User: The site on this Pseudomonas TrfB transcriptional repressor domain-containing protein mixes charged side chains, hydrophobic patches and exposed backbone across helices and loops. How can an antibody Fv satisfy all three?

Target: MTTLQIMSALEFDEQKHKLRTLSAQTNQLARLVLVDGLNNTKAAEIVGMSRQNVNGAMNRVKALLADMPADYVYVKEWMPAKMATEVRAKLKAQKVKNVSGENKSNICK

Starting Fv: VH: EVTLKESGPALVKPTQTLTLTCTFSGFSMSGRGLGAGWIRQPPGKALEWLANINSTDVKSYNPSLKNRLTISKDTSKNQVVLTMTNMDPVDTATYYCARIYRGVFDVWGQGTMVTVSS VL: DIQMTQSPSSLSASVGDRVTITCLASEDIDNRLAWYQQKPGKAPKLLIYAADNLQSGVPSRFSGSGSGTDYTLTISSLQPEDFATYYCQQELSSTDTFGGGTKVEIK

A model of the two together, with the target as the first chain:
Amino acid sequence: MTTLQIMSALEFDEQKHKLRTLSAQTNQLARLVLVDGLNNTKAAEIVGMSRQNVNGAMNRVKALLADMPADYVYVKEWMPAKMATEVRAKLKAQKVKNVSGENKSNICK
Amino acid sequence: EVTLKESGPALVKPTQTLTLTCTFSGFSMSGRGLGAGWIRQPPGKALEWLANINSTDVKSYNPSLKNRLTISKDTSKNQVVLTMTNMDPVDTATYYCARIYRGVFDVWGQGTMVTVSS
Amino acid sequence: DIQMTQSPSSLSASVGDRVTITCLASEDIDNRLAWYQQKPGKAPKLLIYAADNLQSGVPSRFSGSGSGTDYTLTISSLQPEDFATYYCQQELSSTDTFGGGTKVEIK
Repeated sequence: MTTLQIMSALEFDEQKHKLRTLSAQTNQLARLVLVDGLNNTKAAEIVGMSRQNVNGAMNRVKALLADMPADYVYVKEWMPAKMATEVRAKLKAQKVKNVSGENKSNICK
Repeated sequence: EVTLKESGPALVKPTQTLTLTCTFSGFSMSGRGLGAGWIRQPPGKALEWLANINSTDVKSYNPSLKNRLTISKDTSKNQVVLTMTNMDPVDTATYYCARIYRGVFDVWGQGTMVTVSS
Repeated sequence: DIQMTQSPSSLSASVGDRVTITCLASEDIDNRLAWYQQKPGKAPKLLIYAADNLQSGVPSRFSGSGSGTDYTLTISSLQPEDFATYYCQQELSSTDTFGGGTKVEIK
């Protein structure tokens, strides 16, 4: 399940327990972005967060909603095929460590 | 089908308060990036943004008009209301409401002409 | 506040011409730009969102391009129904801002 995009207010409320470790400011930011569909810049202006901090805060929100550690990021980029093979191999190795080390496995394929 | 329709007085005297109601159908302000906004256009002139309201009731206003504008919604009636105080002849314009989807005005009402004169 | 400067203010062109309208932002708006078409006596209609994404139901002769501060709406082959005024709008900041409009007249 990877519905980290725009959602209903009810859908957000059902998942907000995953954000309990984040500040009130970051939780408000998450609602503005994920429920109201505001871009990060607009949402940051409203909550009083700097433009430098907003992307990192939203990355932590997205990771936690995907049941990942807060320092994980989702990446979708064009790259050389050889590089993609190397990245996939590294991600597979990380999943094995996470399962054996008490972290939940990522659904990354 | 998504529709929005503006209603309110066609004529307002200077200093009076204008109240405009936008009644919409085909969507609800339950999240999913949806909101509503108001834009006006004086005859023969450019579009001027007035105010937005989002599903979570976050409001934003044109800074040059901020002290004169109030936006609110009644989700149970599918309505968004704009109030503008201290009307002046320069405020004569067509007033539009529009649905917001992810920051853009993707569906517009037909507009209502408001004339401010003695 | 982000100022949007739209040019030209008006232009005339013939059916079949390629028409280009520009919108200049006072600061980088990260492709957060929309284009609207307004025909006389009608409400505006969304054409392009996020700089280069065509709204559903809009003819493919319309396209958007640009980045940073410089954005362009192009009509690849002007049709008689394209007589209208075109507006850009930045959607980056919490204070939405429209350009001044470009009136396109068909010769």

Advisor: We can compare each candidate with the working design, the best so far. All structures and binding effects here are computed, not measured. Numbering runs sequentially along each chain, without an antibody scheme.

User: Heavy-chain N54 and T56 rest against target D36, T56 also hydrogen-bonding it and touching V35. Light-chain L92 contacts target N39 and T41. Is heavy-chain N54K + T56K + light-chain L92Q expected to keep, gain or lose binding?

Advisor: Likely to lose a great deal. No reliable pose emerges. Lysines may fit poorly around D36 despite their complementary charge, but the three mutations cannot be separated.

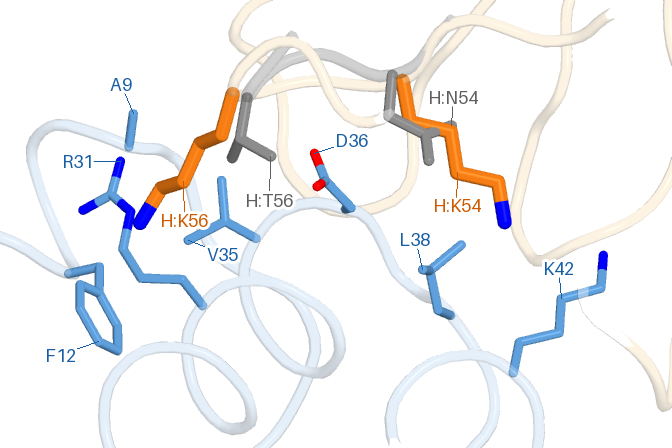
Heavy-chain N54K + T56K on the earlier pose near target V35 and D36, with old side chains gray, new ones orange and target residues blue. Dashes in these pictures mark polar contacts in a single prediction; a bond that most other predictions lack is treated as absent in the text.

User: Heavy-chain G33 makes a backbone-to-backbone hydrogen bond with target V35. Would the Fv bind better or worse after G33R?

Advisor: Far worse, by prediction, with no dependable placement. Such a close backbone approach probably leaves no room for a large side chain.

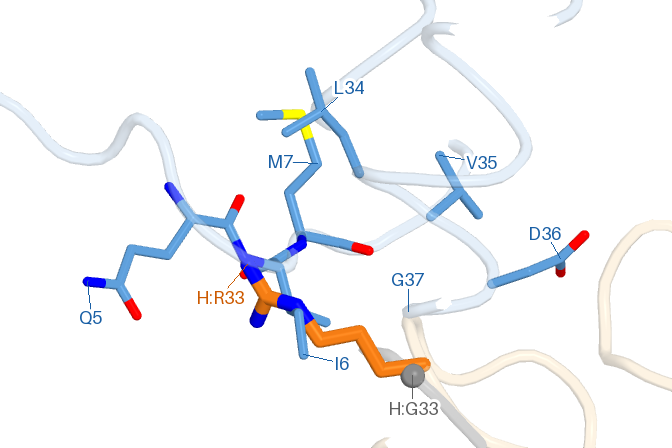
Heavy-chain G33R overlaid on the earlier pose near target V35 and D36.

User: Light-chain E91 has a backbone hydrogen bond with target N39. Would E91Y strengthen the grip?

Advisor: Yes, predicted binding strengthens, and E91Y enters the working design. Tyrosine keeps that bond and adds another backbone hydrogen bond with target K42, perhaps by seating the loop better.

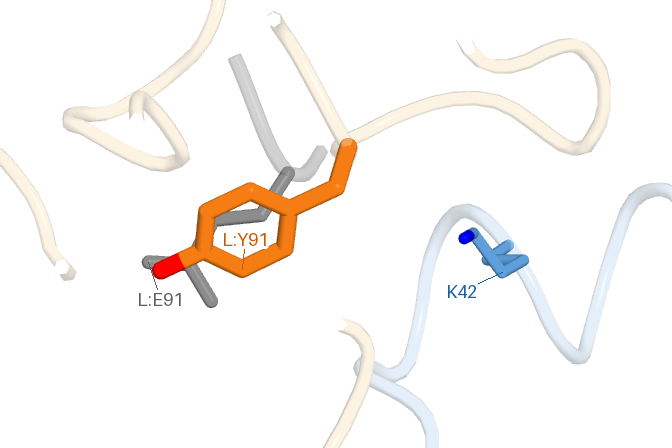
Light-chain E91Y beside target K42.

User: Besides those bonds at heavy-chain G33 and light-chain Y91, heavy-chain R102 lies against target I6. Should heavy-chain G33M + R102H + light-chain Y91S keep, gain or lose binding?

Advisor: Likely to lose heavily, and the pose is uncertain. Crowding at heavy-chain 33 would fit the arginine result, though the other mutations may contribute.

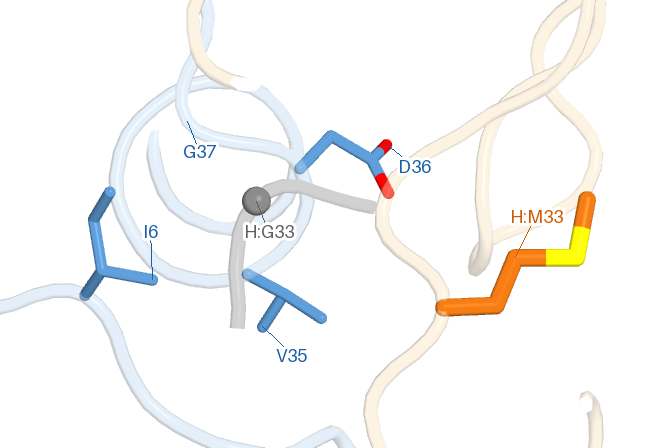
Heavy-chain G33M on the earlier pose near target I6 and V35.

User: Heavy-chain N54 leans on target D36. Is binding better or worse after N54Y?

Advisor: Better in the model, so N54Y is carried forward. The ring reaches target L38 as well as D36, plausibly burying more hydrophobic surface. Heavy-chain S55 gains a hydrogen bond to D36 and heavy-chain R32 meets target I6, although heavy-chain S30 and R32 lose their backbone bonds.

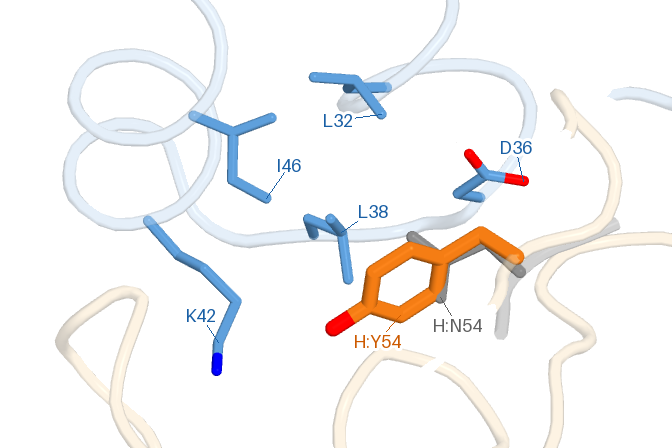
Heavy-chain N54Y near target D36 and L38.

User: Light-chain L92 touches target T41 and has backbone bonds with N39 and K42. Would L92F tighten the hold?

Advisor: No, predicted binding stays roughly level, and leucine remains. Phenylalanine makes the same contacts, suggesting that the ring offers nothing extra.

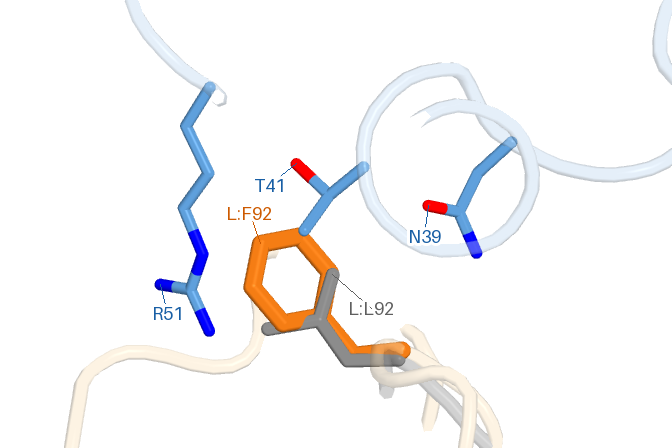
Light-chain L92F near target N39, T41 and R51.

User: Heavy-chain L34 grazes target D36, and heavy-chain V58 sits against target L32. Is L34Y + V58N expected to keep, gain or lose binding?

Advisor: Likely to lose much of it, with no trustworthy pose. A polar amide may suit the target's leucine poorly, but neither mutation is isolated.

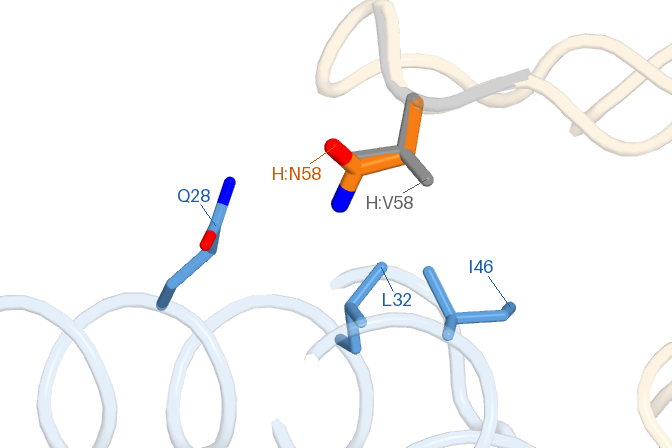
Heavy-chain V58N on the earlier pose near target L32 and I46.

User: Light-chain S93 has a backbone hydrogen bond with target K42. Better or worse after S93D?

Advisor: Much worse, the prediction says. No clear pose is available, but repulsion from nearby target E45 is a possible cause.

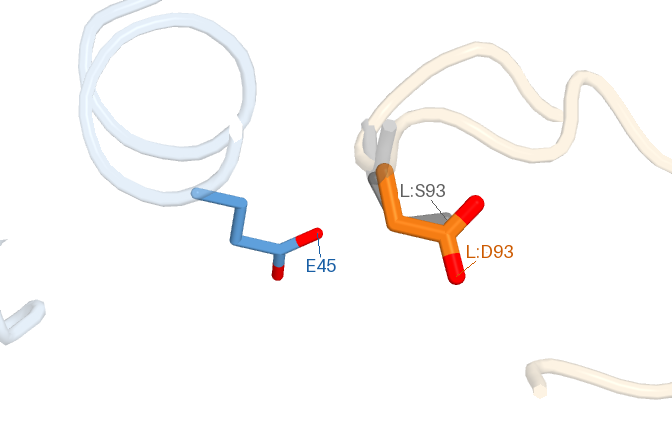
Light-chain S93D on the earlier pose beside target E45.

User: Would light-chain S93T, at that same contact with target K42, strengthen the grip?

Advisor: No, computed binding stays about where it is, so serine remains. Threonine preserves the bond and adds contact with target E45. A small, neutral side chain seems acceptable here.

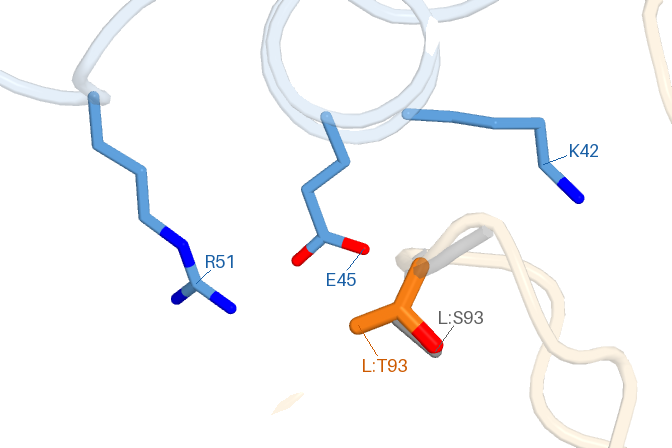
Light-chain S93T near target K42 and E45.

User: Heavy-chain S55 hydrogen-bonds target D36, while heavy-chain V58 touches target L32. Should S55Q + V58N keep, gain or lose binding?

Advisor: Likely to lose it by a wide margin. The Fv adopts a different pose, with the glutamine just brushing target Q28 and the asparagine against target G48. Either original residue may help hold this loop in place.

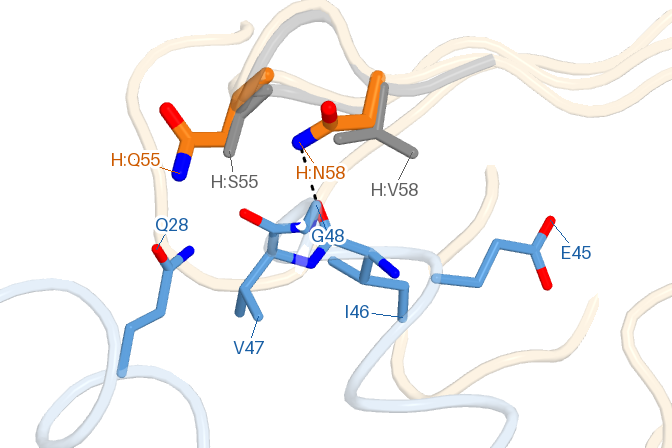
Heavy-chain S55Q + V58N near target Q28 and G48, with the old binder laid onto the new pose.

User: Heavy-chain Y54 covers target D36 and L38. Would the Fv bind better or worse after Y54F?

Advisor: Far worse, as modelled. Phenylalanine touches the same two residues, so the contacts do not explain the drop. The hydroxyl, the only chemical difference, appears to matter.

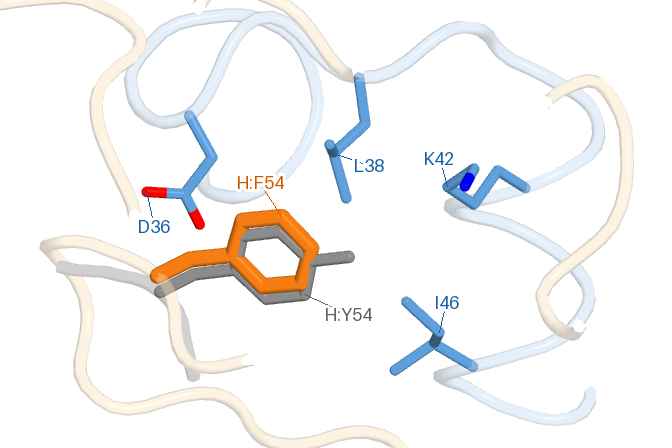
Heavy-chain Y54F near target D36, L38 and K42.

User: Heavy-chain R32 lies along target I6, M7 and S8 and salt-bridges E11. Heavy-chain L34 skims target D36, and light-chain Y91 bonds with target N39. Would heavy-chain R32Q + L34Y + light-chain Y91S strengthen binding?

Advisor: No, the predicted grip weakens sharply, leaving no settled pose. Losing the arginine's charge or the light-chain ring could be responsible, but the effects are entangled.

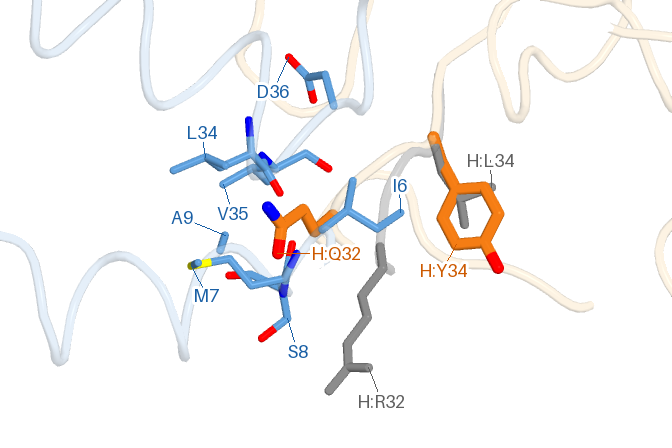
Heavy-chain R32Q + L34Y on the earlier pose near target M7, S8 and D36.

User: Light-chain R32 rests on target N39, and heavy-chain L34 hardly reaches target D36. Is heavy-chain L34Y + light-chain R32Y expected to keep, gain or lose binding?

Advisor: Likely to gain, and both join the working design. Each tyrosine retains its predecessor's contact. Heavy-chain S30 and R32 recover their backbone bonds with target A9, M7 and V35, while that arginine leaves I6. Better loop seating may explain the gain, though neither mutation can take sole credit.

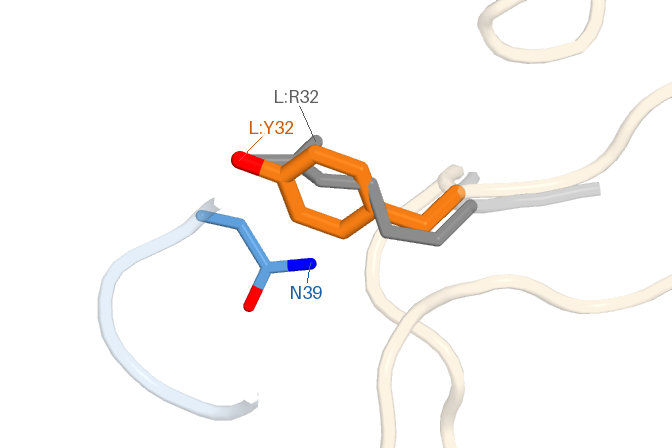
Light-chain R32Y beside target N39.

User: Heavy-chain G31 lightly touches target M7, S8, A9 and V35. Heavy-chain S55 bonds to target D36, and light-chain L92 contacts target N39, T41 and K42. Better or worse after heavy-chain G31S + S55Q + light-chain L92D?

Advisor: Far worse, by calculation. The serine has no stable contact, the glutamine keeps only the backbone bond with D36, and the aspartate trades the N39 bond for a salt bridge to target R51. Heavy-chain S30 and R32 also lose their backbone bonds. Together, these losses probably outweigh the new charge pair.

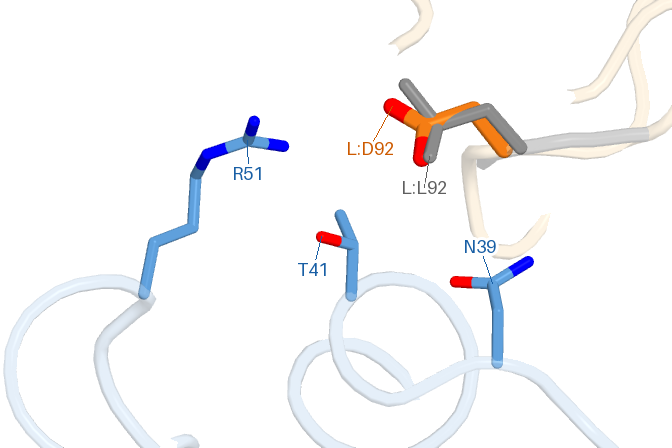
Light-chain L92D near target N39, T41 and R51.

User: Heavy-chain G31 has those light contacts, heavy-chain T56 touches target R31 and V35 and hydrogen-bonds D36, and heavy-chain R102 meets target I6. Would G31T + T56H + R102N strengthen the grip?

Advisor: No, expected binding is about the same, and the working design stands. The threonine grazes target S8 and A9, the histidine retains only R31, and the asparagine skims D36 and G37. Heavy-chain S30 and R32 lose some contacts, but heavy-chain Y54 adds target L32 and I46, and heavy-chain V58 adds target Q28, possibly compensating.

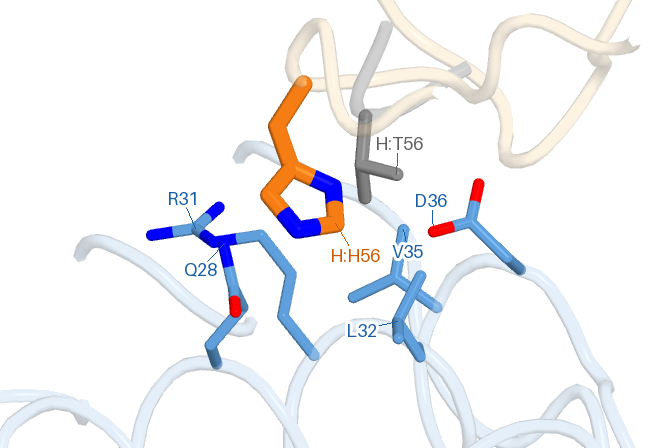
Heavy-chain T56H near target R31, V35 and D36.

User: Heavy-chain S60 has no consistent target contact. Light-chain L92 meets target N39, T41 and K42, and light-chain S94 hydrogen-bonds target E45. Should heavy-chain S60L + light-chain L92G + S94A keep, gain or lose binding?

Advisor: Likely to gain, so all three are kept. The new leucine reaches target I46, the glycine makes only glancing contacts, and the alanine rests against E45, retaining the backbone bond. Light-chain D28 and D30 engage target R51 in place of light-chain E27, and D30 also bonds to T41, while heavy-chain S55 loses a bond to target D36. Added hydrophobic burial and room for the neighboring loop are both plausible contributors.

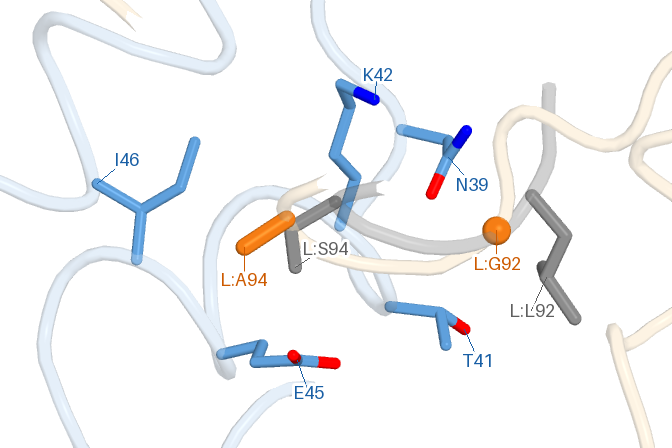
Light-chain L92G + S94A near target T41, K42 and E45.

User: Light-chain T95 has a backbone bond with target K42. Is binding better or worse after T95S?

Advisor: Neither, it is predicted to be similar, and threonine stays. Serine only brushes K42, suggesting that this bond contributes little by itself.

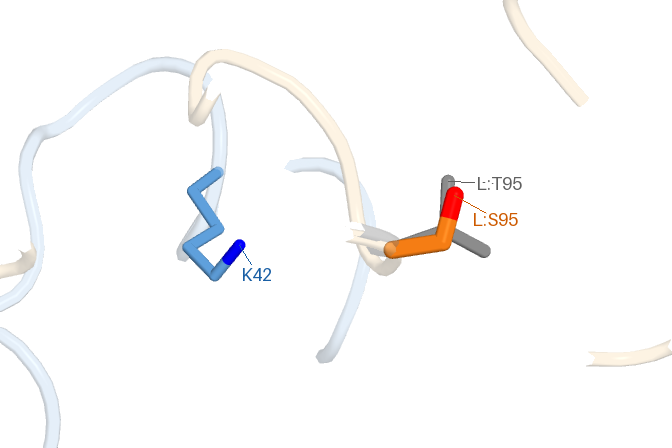
Light-chain T95S beside target K42.

User: Heavy-chain Y54 lies over target D36 and L38, and light-chain D28 has a backbone bond with target R51. Would heavy-chain Y54P + light-chain D28L strengthen the hold?

Advisor: No, it weakens the modelled grip. Leucine preserves the R51 bond, while proline keeps D36 but misses L38. Losing the aromatic ring is the likelier cause, though the pair does not prove it.

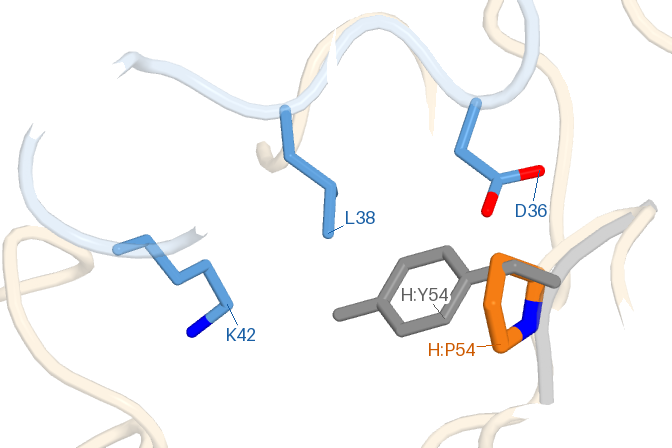
Heavy-chain Y54P near target D36 and L38.

User: Which design ranks highest overall?

Advisor: The one carrying heavy-chain L34Y + N54Y + S60L and light-chain R32Y + E91Y + L92G + S94A. It is predicted to bind far better than the start, with a confidently modelled interface.

Its sequence: VH: EVTLKESGPALVKPTQTLTLTCTFSGFSMSGRGYGAGWIRQPPGKALEWLANIYSTDVKLYNPSLKNRLTISKDTSKNQVVLTMTNMDPVDTATYYCARIYRGVFDVWGQGTMVTVSS VL: DIQMTQSPSSLSASVGDRVTITCLASEDIDNYLAWYQQKPGKAPKLLIYAADNLQSGVPSRFSGSGSGTDYTLTISSLQPEDFATYYCQQYGSATDTFGGGTKVEIK

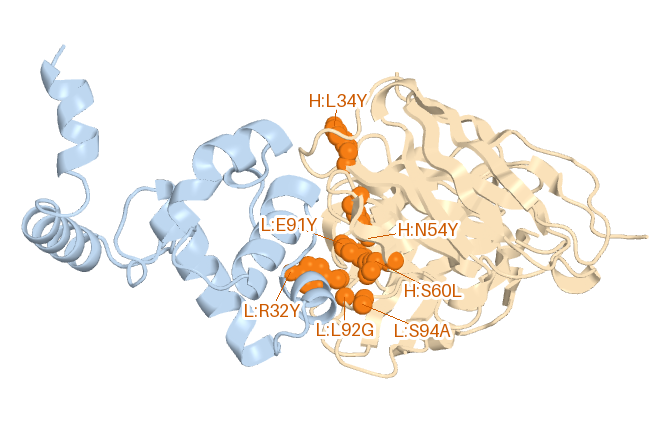
The final complex, with the target pale blue, the binder pale orange and side chains that differ from the start as orange spheres.

User: What does this target want from a binder?

Advisor: The predictions favor backbone pairing of heavy-chain S30, R32 and G33 with target A9, M7 and V35, with glycine kept at 33. Around target D36 and L38, they favor tyrosine at heavy-chain 54 beside small hydrogen-bonding residues at 55 and 56, although 56 accepts histidine in one combination. Aliphatic side chains at heavy-chain 58 and 60 appear to suit target L32 and I46.

On the light chain, they favor tyrosine at 91 near target N39, and small, neutral residues from 92 to 95 along target K42 and E45. Light-chain Y32 covers target N39 and T41, while light-chain D30 and D96 pair with target R51 and K42. Support for heavy-chain Y34 and L60 and light-chain Y32, G92 and A94 comes only from combinations.

The clearest things to avoid are bulk at heavy-chain 33, loss of the tyrosine hydroxyl at heavy-chain 54 and aspartate at light-chain 93. Glutamine at heavy-chain 55, asparagine at heavy-chain 58 and serine at light-chain 91 also look unfavorable, though none appears alone.